# Reshaping a minibinder against uracil-DNA glycosylase

The binder covered a loop-rich surface of a bacterial uracil-DNA glycosylase, where lysines and arginines lay alongside prolines, leucines and polar side chains. This enzyme removes uracil from DNA.

Target sequence: MPLSQLARQHIPNNDWNEFLESQWQSQPFQRLLSALEERHLQGENILPPPPLWLNAFALTKLAKVKVVIIGQDPYMHPGQAMGLSFSVPQGVKVPPSLNNIYKQLEAEFGGERPAHGDLSHWAEQGVFLLNASLTVAEAQAGSHLKLGWLAFTQATLEYLNQERDGIVFLAWGAFAQKLCKDIDQSKHKVIATTHPSPLGARRPSKEAPAFLGSNCFTQTNDWLKAQDQAPIEWLPEPSQYSLI

The 71-residue minibinder met this surface mainly through its second helix and the long loop that followed.

Starting binder sequence: MDFRALSKEELLAALEEIDRNGESYQAWFDHGEEIVDALEKHDPDVTEDSLTEDESFEGLGVQFIIKVLER

Computed backbone of the complex, before any changes:
Amino acid sequence: MPLSQLARQHIPNNDWNEFLESQWQSQPFQRLLSALEERHLQGENILPPPPLWLNAFALTKLAKVKVVIIGQDPYMHPGQAMGLSFSVPQGVKVPPSLNNIYKQLEAEFGGERPAHGDLSHWAEQGVFLLNASLTVAEAQAGSHLKLGWLAFTQATLEYLNQERDGIVFLAWGAFAQKLCKDIDQSKHKVIATTHPSPLGARRPSKEAPAFLGSNCFTQTNDWLKAQDQAPIEWLPEPSQYSLI
Amino acid sequence: MDFRALSKEELLAALEEIDRNGESYQAWFDHGEEIVDALEKHDPDVTEDSLTEDESFEGLGVQFIIKVLER
């Protein structure tokens, strides 16, 4: 079965459907799918598996998006990427960036760091965990960043920008900050910090304060409350078992 | 291995061997904070501003650090 056919079967039946169908039928997206199929036929192992490419859209309905967190590309070893930026399945070791995210959450709210890196419970609360590239070649970081995913991701952010009000965009690092530059800040909130990676989290960049010490999660919840929206439970009680 | 205890030359050699063995991603995944601690000892001015737009934080940590140490 072609990768595109398998991925199309997983376009969610929710309020993202009109947008996703229009993107899927577009010529740029069809060129992207053709490029991915060609790489697959040449032996490239494309991650995550196609059923997970649109997982962020499946788990966070358009009308329910409260927060957007933008990653760059998926984790590049089998079994790590799950279609949600920064998230790894239960049983996988927490990655360095997510470990720093948990460190910052502990600093802001207290409590214990989670034992796992599965962020599905954030997505279920309205945290849209989007990567700029939804695929990557195994062991080749950044390998799909120029295939056409960026146009899709930019269209996704613009759709949120126009169709919604009251969203917080957490722009961690220069790459995410650039993607958020056209967000209408009369309607939405953009909170910029450096990237949570050990390389970025500890020191300010030219453009943004350091991720560690930023209070970005508190600022997010304060802004949501000011909009009469429920805050995000970033460090919830142990979640119920949820396997796909 | 305690990356924090290595000299700059020892750190570069250790990371180059890890990269030659195809272990860069796993070493970053397992030890990235310790490796950055070691880098900061020898080059305290490195920030995310040193990365190009084409580099991915999730995949290039060890290889980026090798690049910085070689300059």

All structures and binding outcomes described here came from computational prediction, and none was measured. Each design was built on, and compared with, the best one so far, called the working design.

## Design 1: Asp54Asn

Asp54Asn, in the binder's loop, left the ranking about the same. The aspartate had formed a salt bridge with target Lys146, whereas the neutral asparagine only grazed target Leu145. That bridge appeared dispensable, and the starting sequence remained the working design.

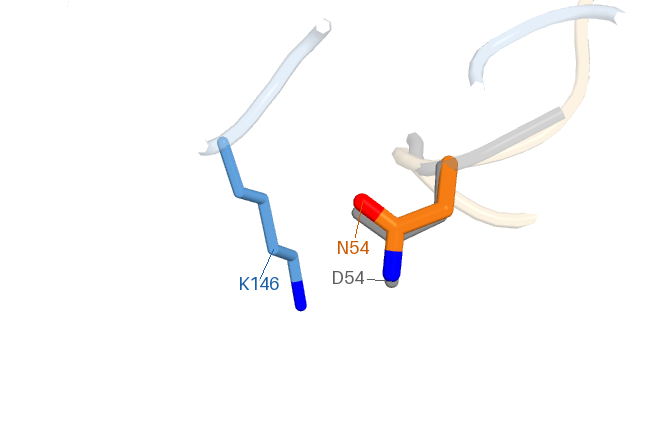
Asp54Asn is shown near target Lys146, with the old side chain gray, the new one orange and the target residue blue. Only one of the repeated predictions is pictured each time, with dashes for its possible hydrogen bonds; only those that persist from model to model count as bonds in the text.

## Design 2: Pro44Met

The loop change Pro44Met brought neither a predicted gain nor a loss, and was not kept. Proline's backbone had hydrogen-bonded to target Arg203, while methionine found no steady contact. Arg203 also traded a salt bridge with binder Glu40 for one with binder Asp45, which may have compensated.

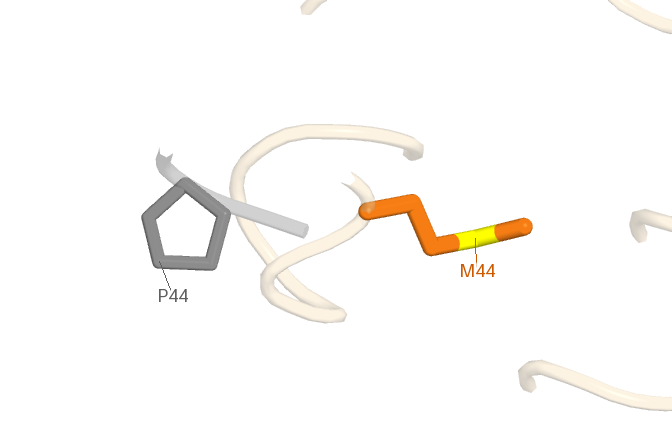
Pro44Met is shown with the old binder laid onto the new pose, and no target residue near enough to draw.

## Design 3: Glu33Asn/Glu40Trp

Glu33Asn/Glu40Trp, both in the second helix, ranked higher and became the working design. Binder position 33 lost its salt bridges to target Lys103 and Arg202 but kept a backbone hydrogen bond to Arg202. Binder position 40 exchanged salt bridges with target Arg202 and Arg203 for packing against both. A broad aromatic ring can lie well along an arginine, although this design alone could not separate the two changes.

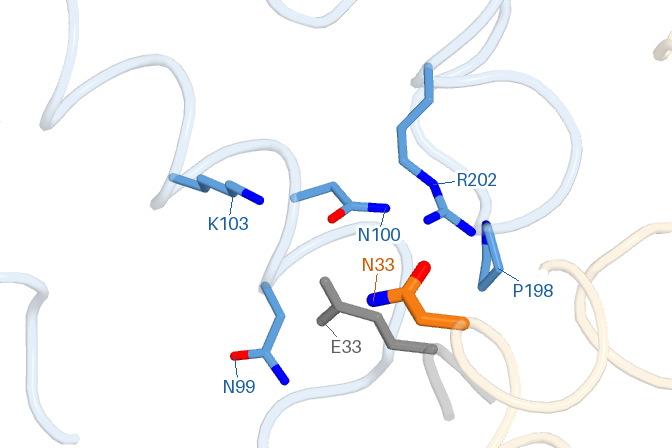
Glu33Asn is shown with target Asn99, Asn100, Lys103, Pro198 and Arg202.

## Design 4: Leu60Trp

With Leu60Trp in the loop, the ranking held level. Leucine had made no consistent contact, while tryptophan packed against target Ala141 and hydrogen-bonded to its backbone. The added contacts brought no evident benefit, and leucine stayed.

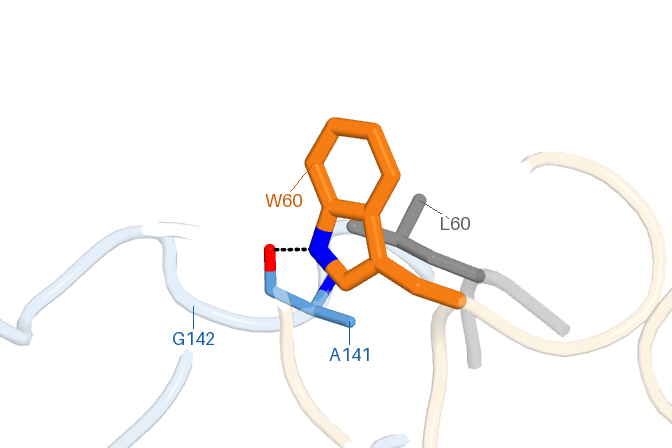
Leu60Trp is shown beside target Ala141 and Gly142.

## Design 5: Glu48Tyr

Glu48Tyr, also in the loop, gave a predicted loss and was dropped. Glutamate had rested against target Thr194 and Ser205 and hydrogen-bonded to the His195 backbone. Tyrosine instead hydrogen-bonded to target Gln72 and lay against His195, Ser197, Leu199 and Gly200. Binder Phe57 lost its packing with target His195 and Ser197, suggesting that the ring both gave up a useful anchor and displaced a neighbour.

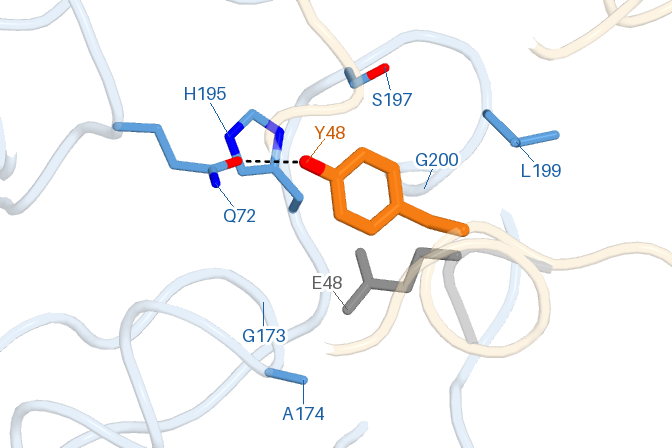
Glu48Tyr is shown among target residues including Gln72, His195, Ser197 and Leu199.

## Design 6: Trp40Phe

Trp40Phe ranked about even with the working design, which kept its tryptophan. The smaller ring still packed against target Arg202 and Arg203, and the residue added contact with target Leu199 and a backbone hydrogen bond to Arg203. Either aromatic side chain seemed to suit this helix position.

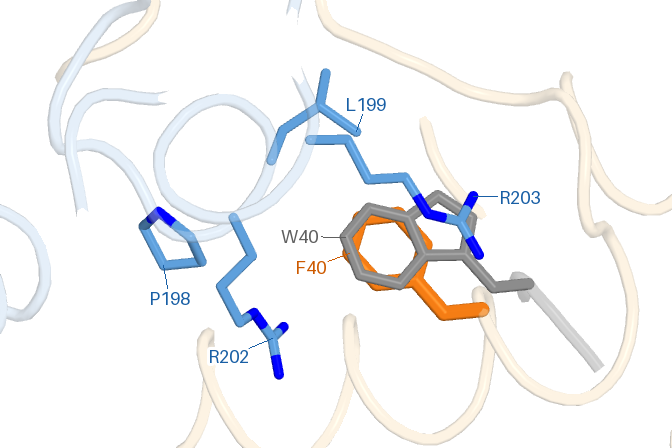
Trp40Phe is shown with target Pro198, Leu199, Arg202 and Arg203.

## Design 7: Asp37Ile/Phe64His

Asp37Ile/Phe64His produced a large predicted loss and was discarded. In the binder's second helix, Asp37 had formed a salt bridge with target Arg202; in its third, Phe64 had leaned on target Leu199. The variant could not be placed reliably, so its contacts were unknown. Removing the charge, making the ring more polar, or both could have been responsible.

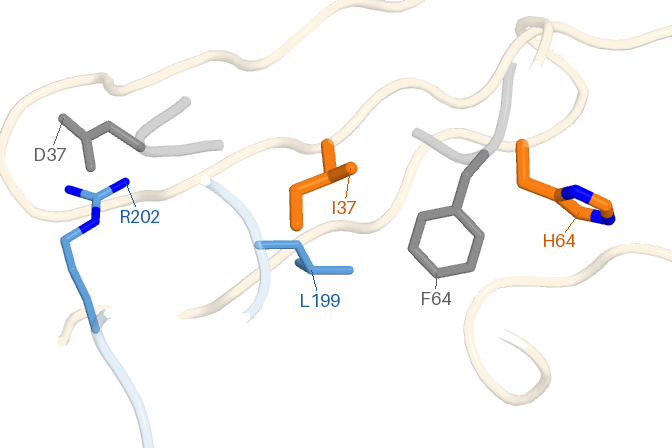
Asp37Ile/Phe64His is shown laid onto the earlier design's pose, near target Leu199 and Arg202.

## Design 8: Phe29Met

Phe29Met, in the second helix, delivered a predicted gain and was carried forward. Phenylalanine had covered target Lys93, Val94, Pro95 and Pro96, whereas methionine touched only Lys93 and Pro95. A flexible side chain may have fitted more comfortably, but the contacts alone did not explain the gain.

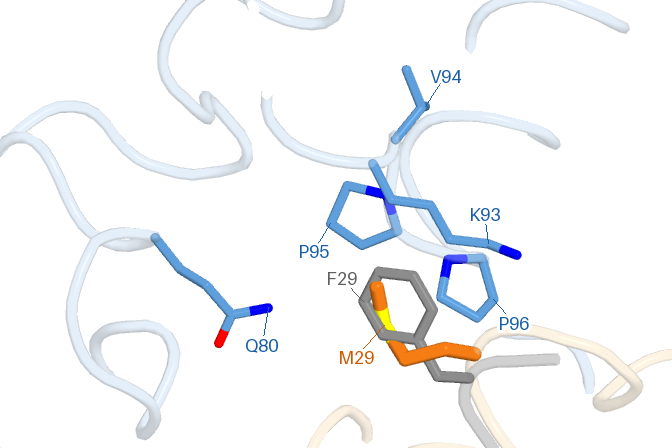
Phe29Met is shown with target Gln80, Lys93, Val94, Pro95 and Pro96.

## Design 9: Val36Ser

Val36Ser, further along that helix, ranked lower, so valine stayed. Valine had nestled against target Pro198 and Leu199, while serine merely brushed them and Arg202. A small polar side chain was probably a poor cover for this hydrophobic patch.

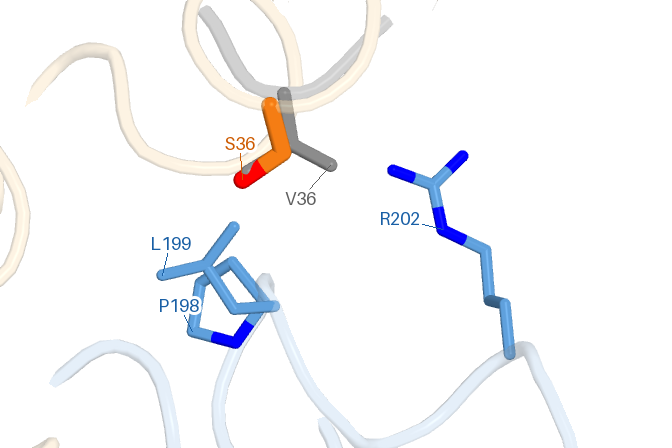
Val36Ser is shown facing target Pro198, Leu199 and Arg202.

## Design 10: Glu48Asp/Glu53Arg

The loop pair Glu48Asp/Glu53Arg led to a predicted loss and was set aside. The shorter binder Asp48 touched target Gly200 in place of Thr194, Ser205 and the His195 backbone. Binder position 53 lost its salt bridge to target Lys178, the arginine settling against target Leu145 and Phe175. Either the shortened reach or the reversed charge could have mattered.

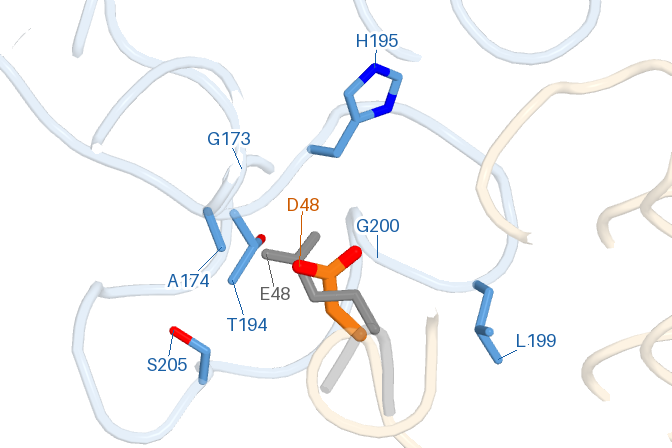
Glu48Asp is shown with target residues including Thr194, His195, Gly200 and Ser205.

## Design 11: Glu58Asp

Glu58Asp made no appreciable difference to the ranking and was not adopted. The shorter loop residue stopped packing against target Tyr75 but still hydrogen-bonded to target Ser97, suggesting that the Tyr75 contact mattered little.

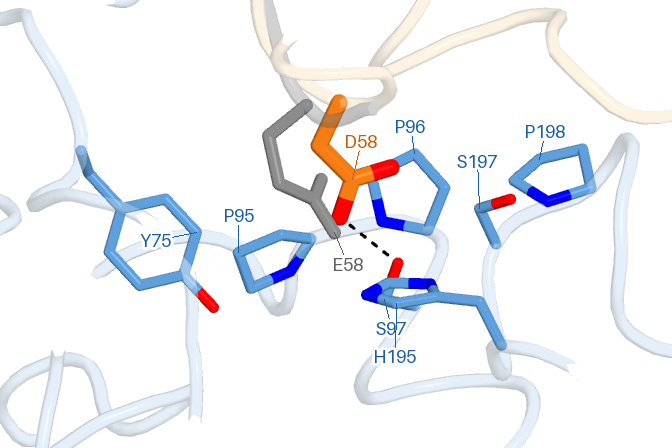
Glu58Asp is shown with target residues including Tyr75, Pro96 and Ser97.

## Design 12: Asn33Glu

Asn33Glu, a return to the starting residue, ranked higher and entered the working design. Like asparagine, glutamate packed against target Arg202 and made a backbone hydrogen bond to it, but it also restored the salt bridges to target Lys103 and Arg202. A negative charge apparently suited this basic site. By inference, Glu40Trp had driven the gain in design 3, although it was never tested alone.

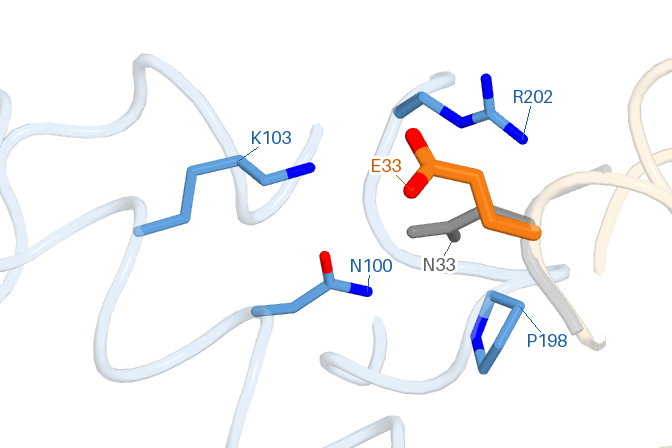
Asn33Glu is shown with target Asn100, Lys103, Pro198 and Arg202.

## Design 13: Tyr25Leu

Tyr25Leu, in the second helix, came out as a predicted loss and was rejected. Tyrosine had spanned target Met76, His77 and Gln80 and hydrogen-bonded to Gln80. Leucine reached only His77, probably because it lacked both the ring's length and the hydroxyl.

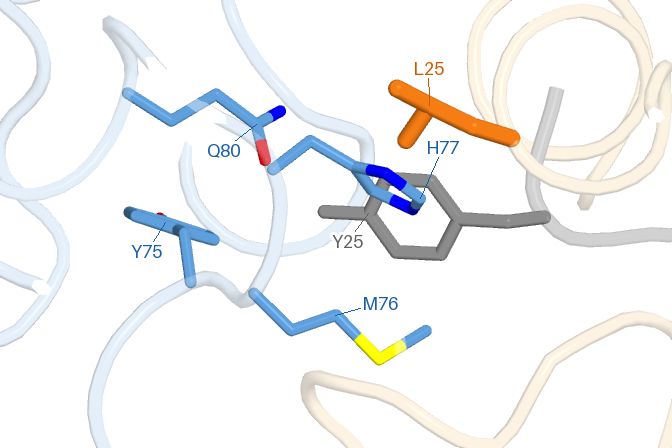
Tyr25Leu is shown beside target Tyr75, Met76, His77 and Gln80.

## Design 14: Glu48Asp/Phe64Asp

Glu48Asp/Phe64Asp ranked lower, and neither change was kept. Binder Asp48 retained the hydrogen bond to the target's His195 backbone but lost the packing with Thr194 and Ser205. Binder Asp64 let go of target Leu199, a poor partner for a charged group. The salt bridges of binder Glu33 also disappeared, leaving several possible causes.

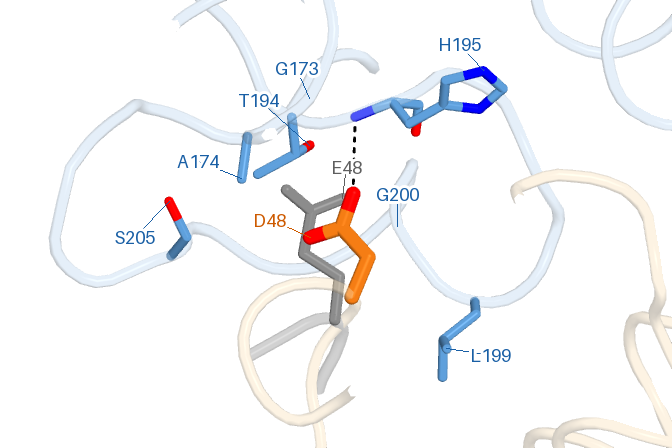
Glu48Asp is shown among target residues including Ala174, Thr194, His195 and Ser205.

## Design 15: Asp45Glu

After Asp45Glu, the ranking was essentially unchanged and the working design stood. Aspartate had only skimmed target Arg203, and glutamate had no lasting contact, so this loop position seemed peripheral.

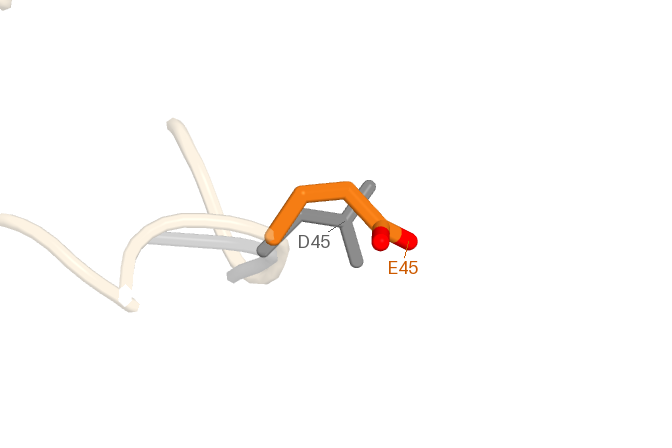
Asp45Glu is shown with no target residue close enough to draw.

## Design 16: Glu48Ser/Asp49Asn

Glu48Ser/Asp49Asn resulted in a predicted loss and went no further. Binder Ser48 lost the hydrogen bond to the target's His195 backbone and only grazed Thr194, Leu199 and Gly200. Binder Asp49 had packed against target Ser205 and Lys206 and hydrogen-bonded to the Lys206 backbone, whereas asparagine made only glancing contact there. Removing both acids probably loosened this stretch of loop, though their separate effects were unknown.

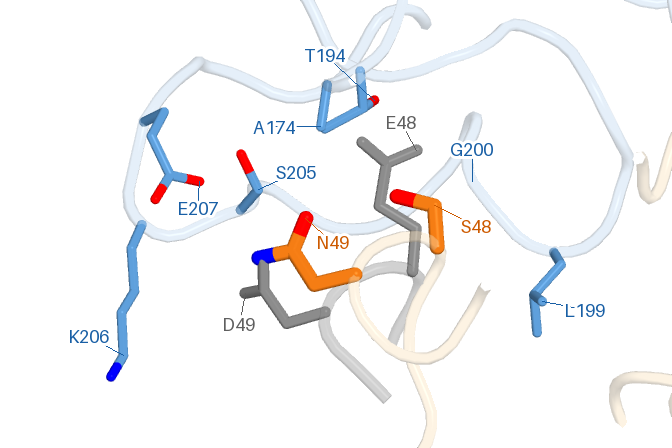
Glu48Ser/Asp49Asn is shown with target residues including Thr194, Ser205, Lys206 and Glu207.

## Design 17: Glu58Pro

With Glu58Pro the binder ranked lower, and glutamate was retained. It had hydrogen-bonded to both the side chain and backbone of target Ser97, while proline lay against target Gln72 and His195. Since aspartate had kept a Ser97 bond and been tolerated, losing that link was a plausible cause. Proline may also have constrained the loop.

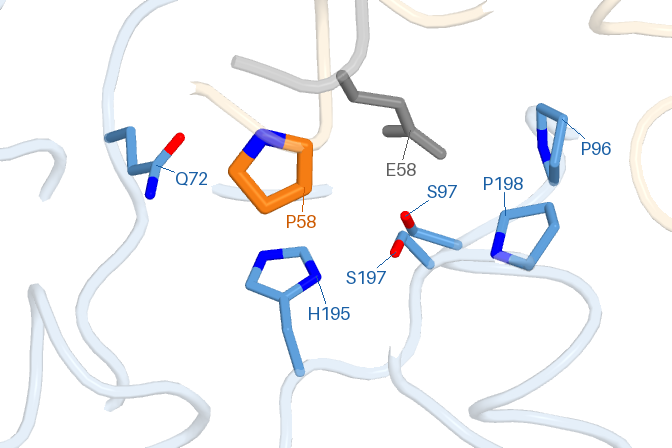
Glu58Pro is shown with target residues including Gln72, Ser97 and His195.

## Design 18: Phe57Tyr

Phe57Tyr, in the loop, was neutral in the ranking and was not taken up. Phenylalanine had contacted target Gln72, Asp73, Gly142 and Leu145. Tyrosine packed against target Gln72, His195 and Ser197, with a backbone hydrogen bond to Gln72. The two arrangements appeared to serve about equally.

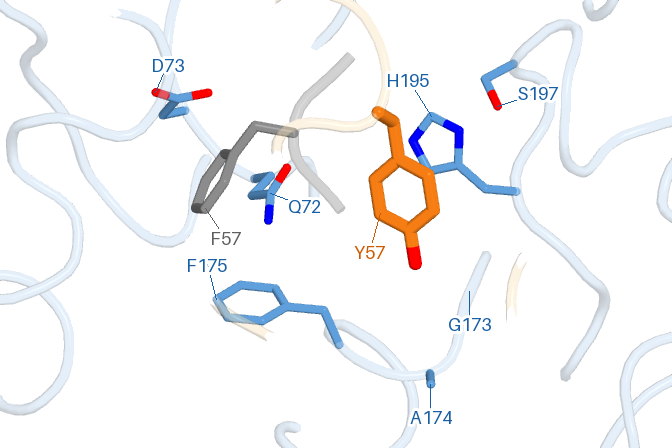
Phe57Tyr is shown with target residues including Gln72, Asp73, His195 and Ser197.

## The final design: Phe29Met/Glu40Trp

Design 12 was the best overall, ranking far higher than the start with a confidently predicted interface. Because binder position 33 had reverted, it differed from the start only by Phe29Met/Glu40Trp.

Final binder sequence: MDFRALSKEELLAALEEIDRNGESYQAWMDHGEEIVDALWKHDPDVTEDSLTEDESFEGLGVQFIIKVLER

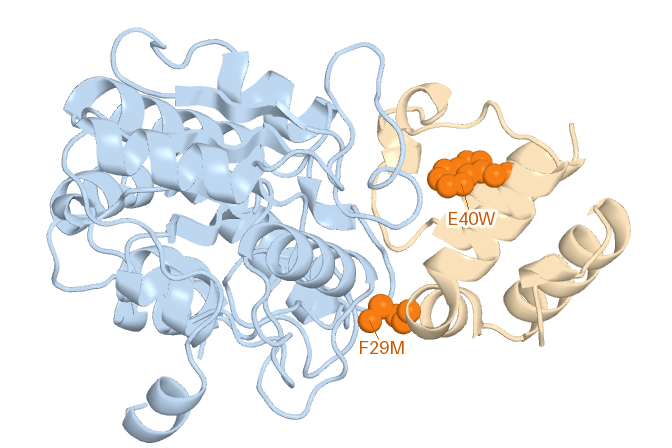
The final complex is shown with the target pale blue, the binder pale orange and the side chains that differ from the start as orange spheres.

## What this target wanted from a binder

Along the binder's second helix, the predictions favored tyrosine at 25 against target Met76, His77 and Gln80, methionine at 29 beside target Pro95, and hydrophobic valine at 36 over target Pro198 and Leu199. The target's basic residues suited two kinds of partner: binder Glu33 pairing with Lys103 and Arg202, and an aromatic ring at binder position 40 lying against Arg202 and Arg203.

In the binder's loop, they favored glutamate at 48, reaching the target's His195 backbone, and an acidic residue at 58 for target Ser97. The changes tried at binder positions 44, 45, 54, 57 and 60 made little difference.

The predictions argued against Leu25, Ser36, Tyr48 and Pro58 in the binder. They also supported keeping its Asp37, Asp49, Glu53 and Phe64, more tentatively, since these were changed only in pairs.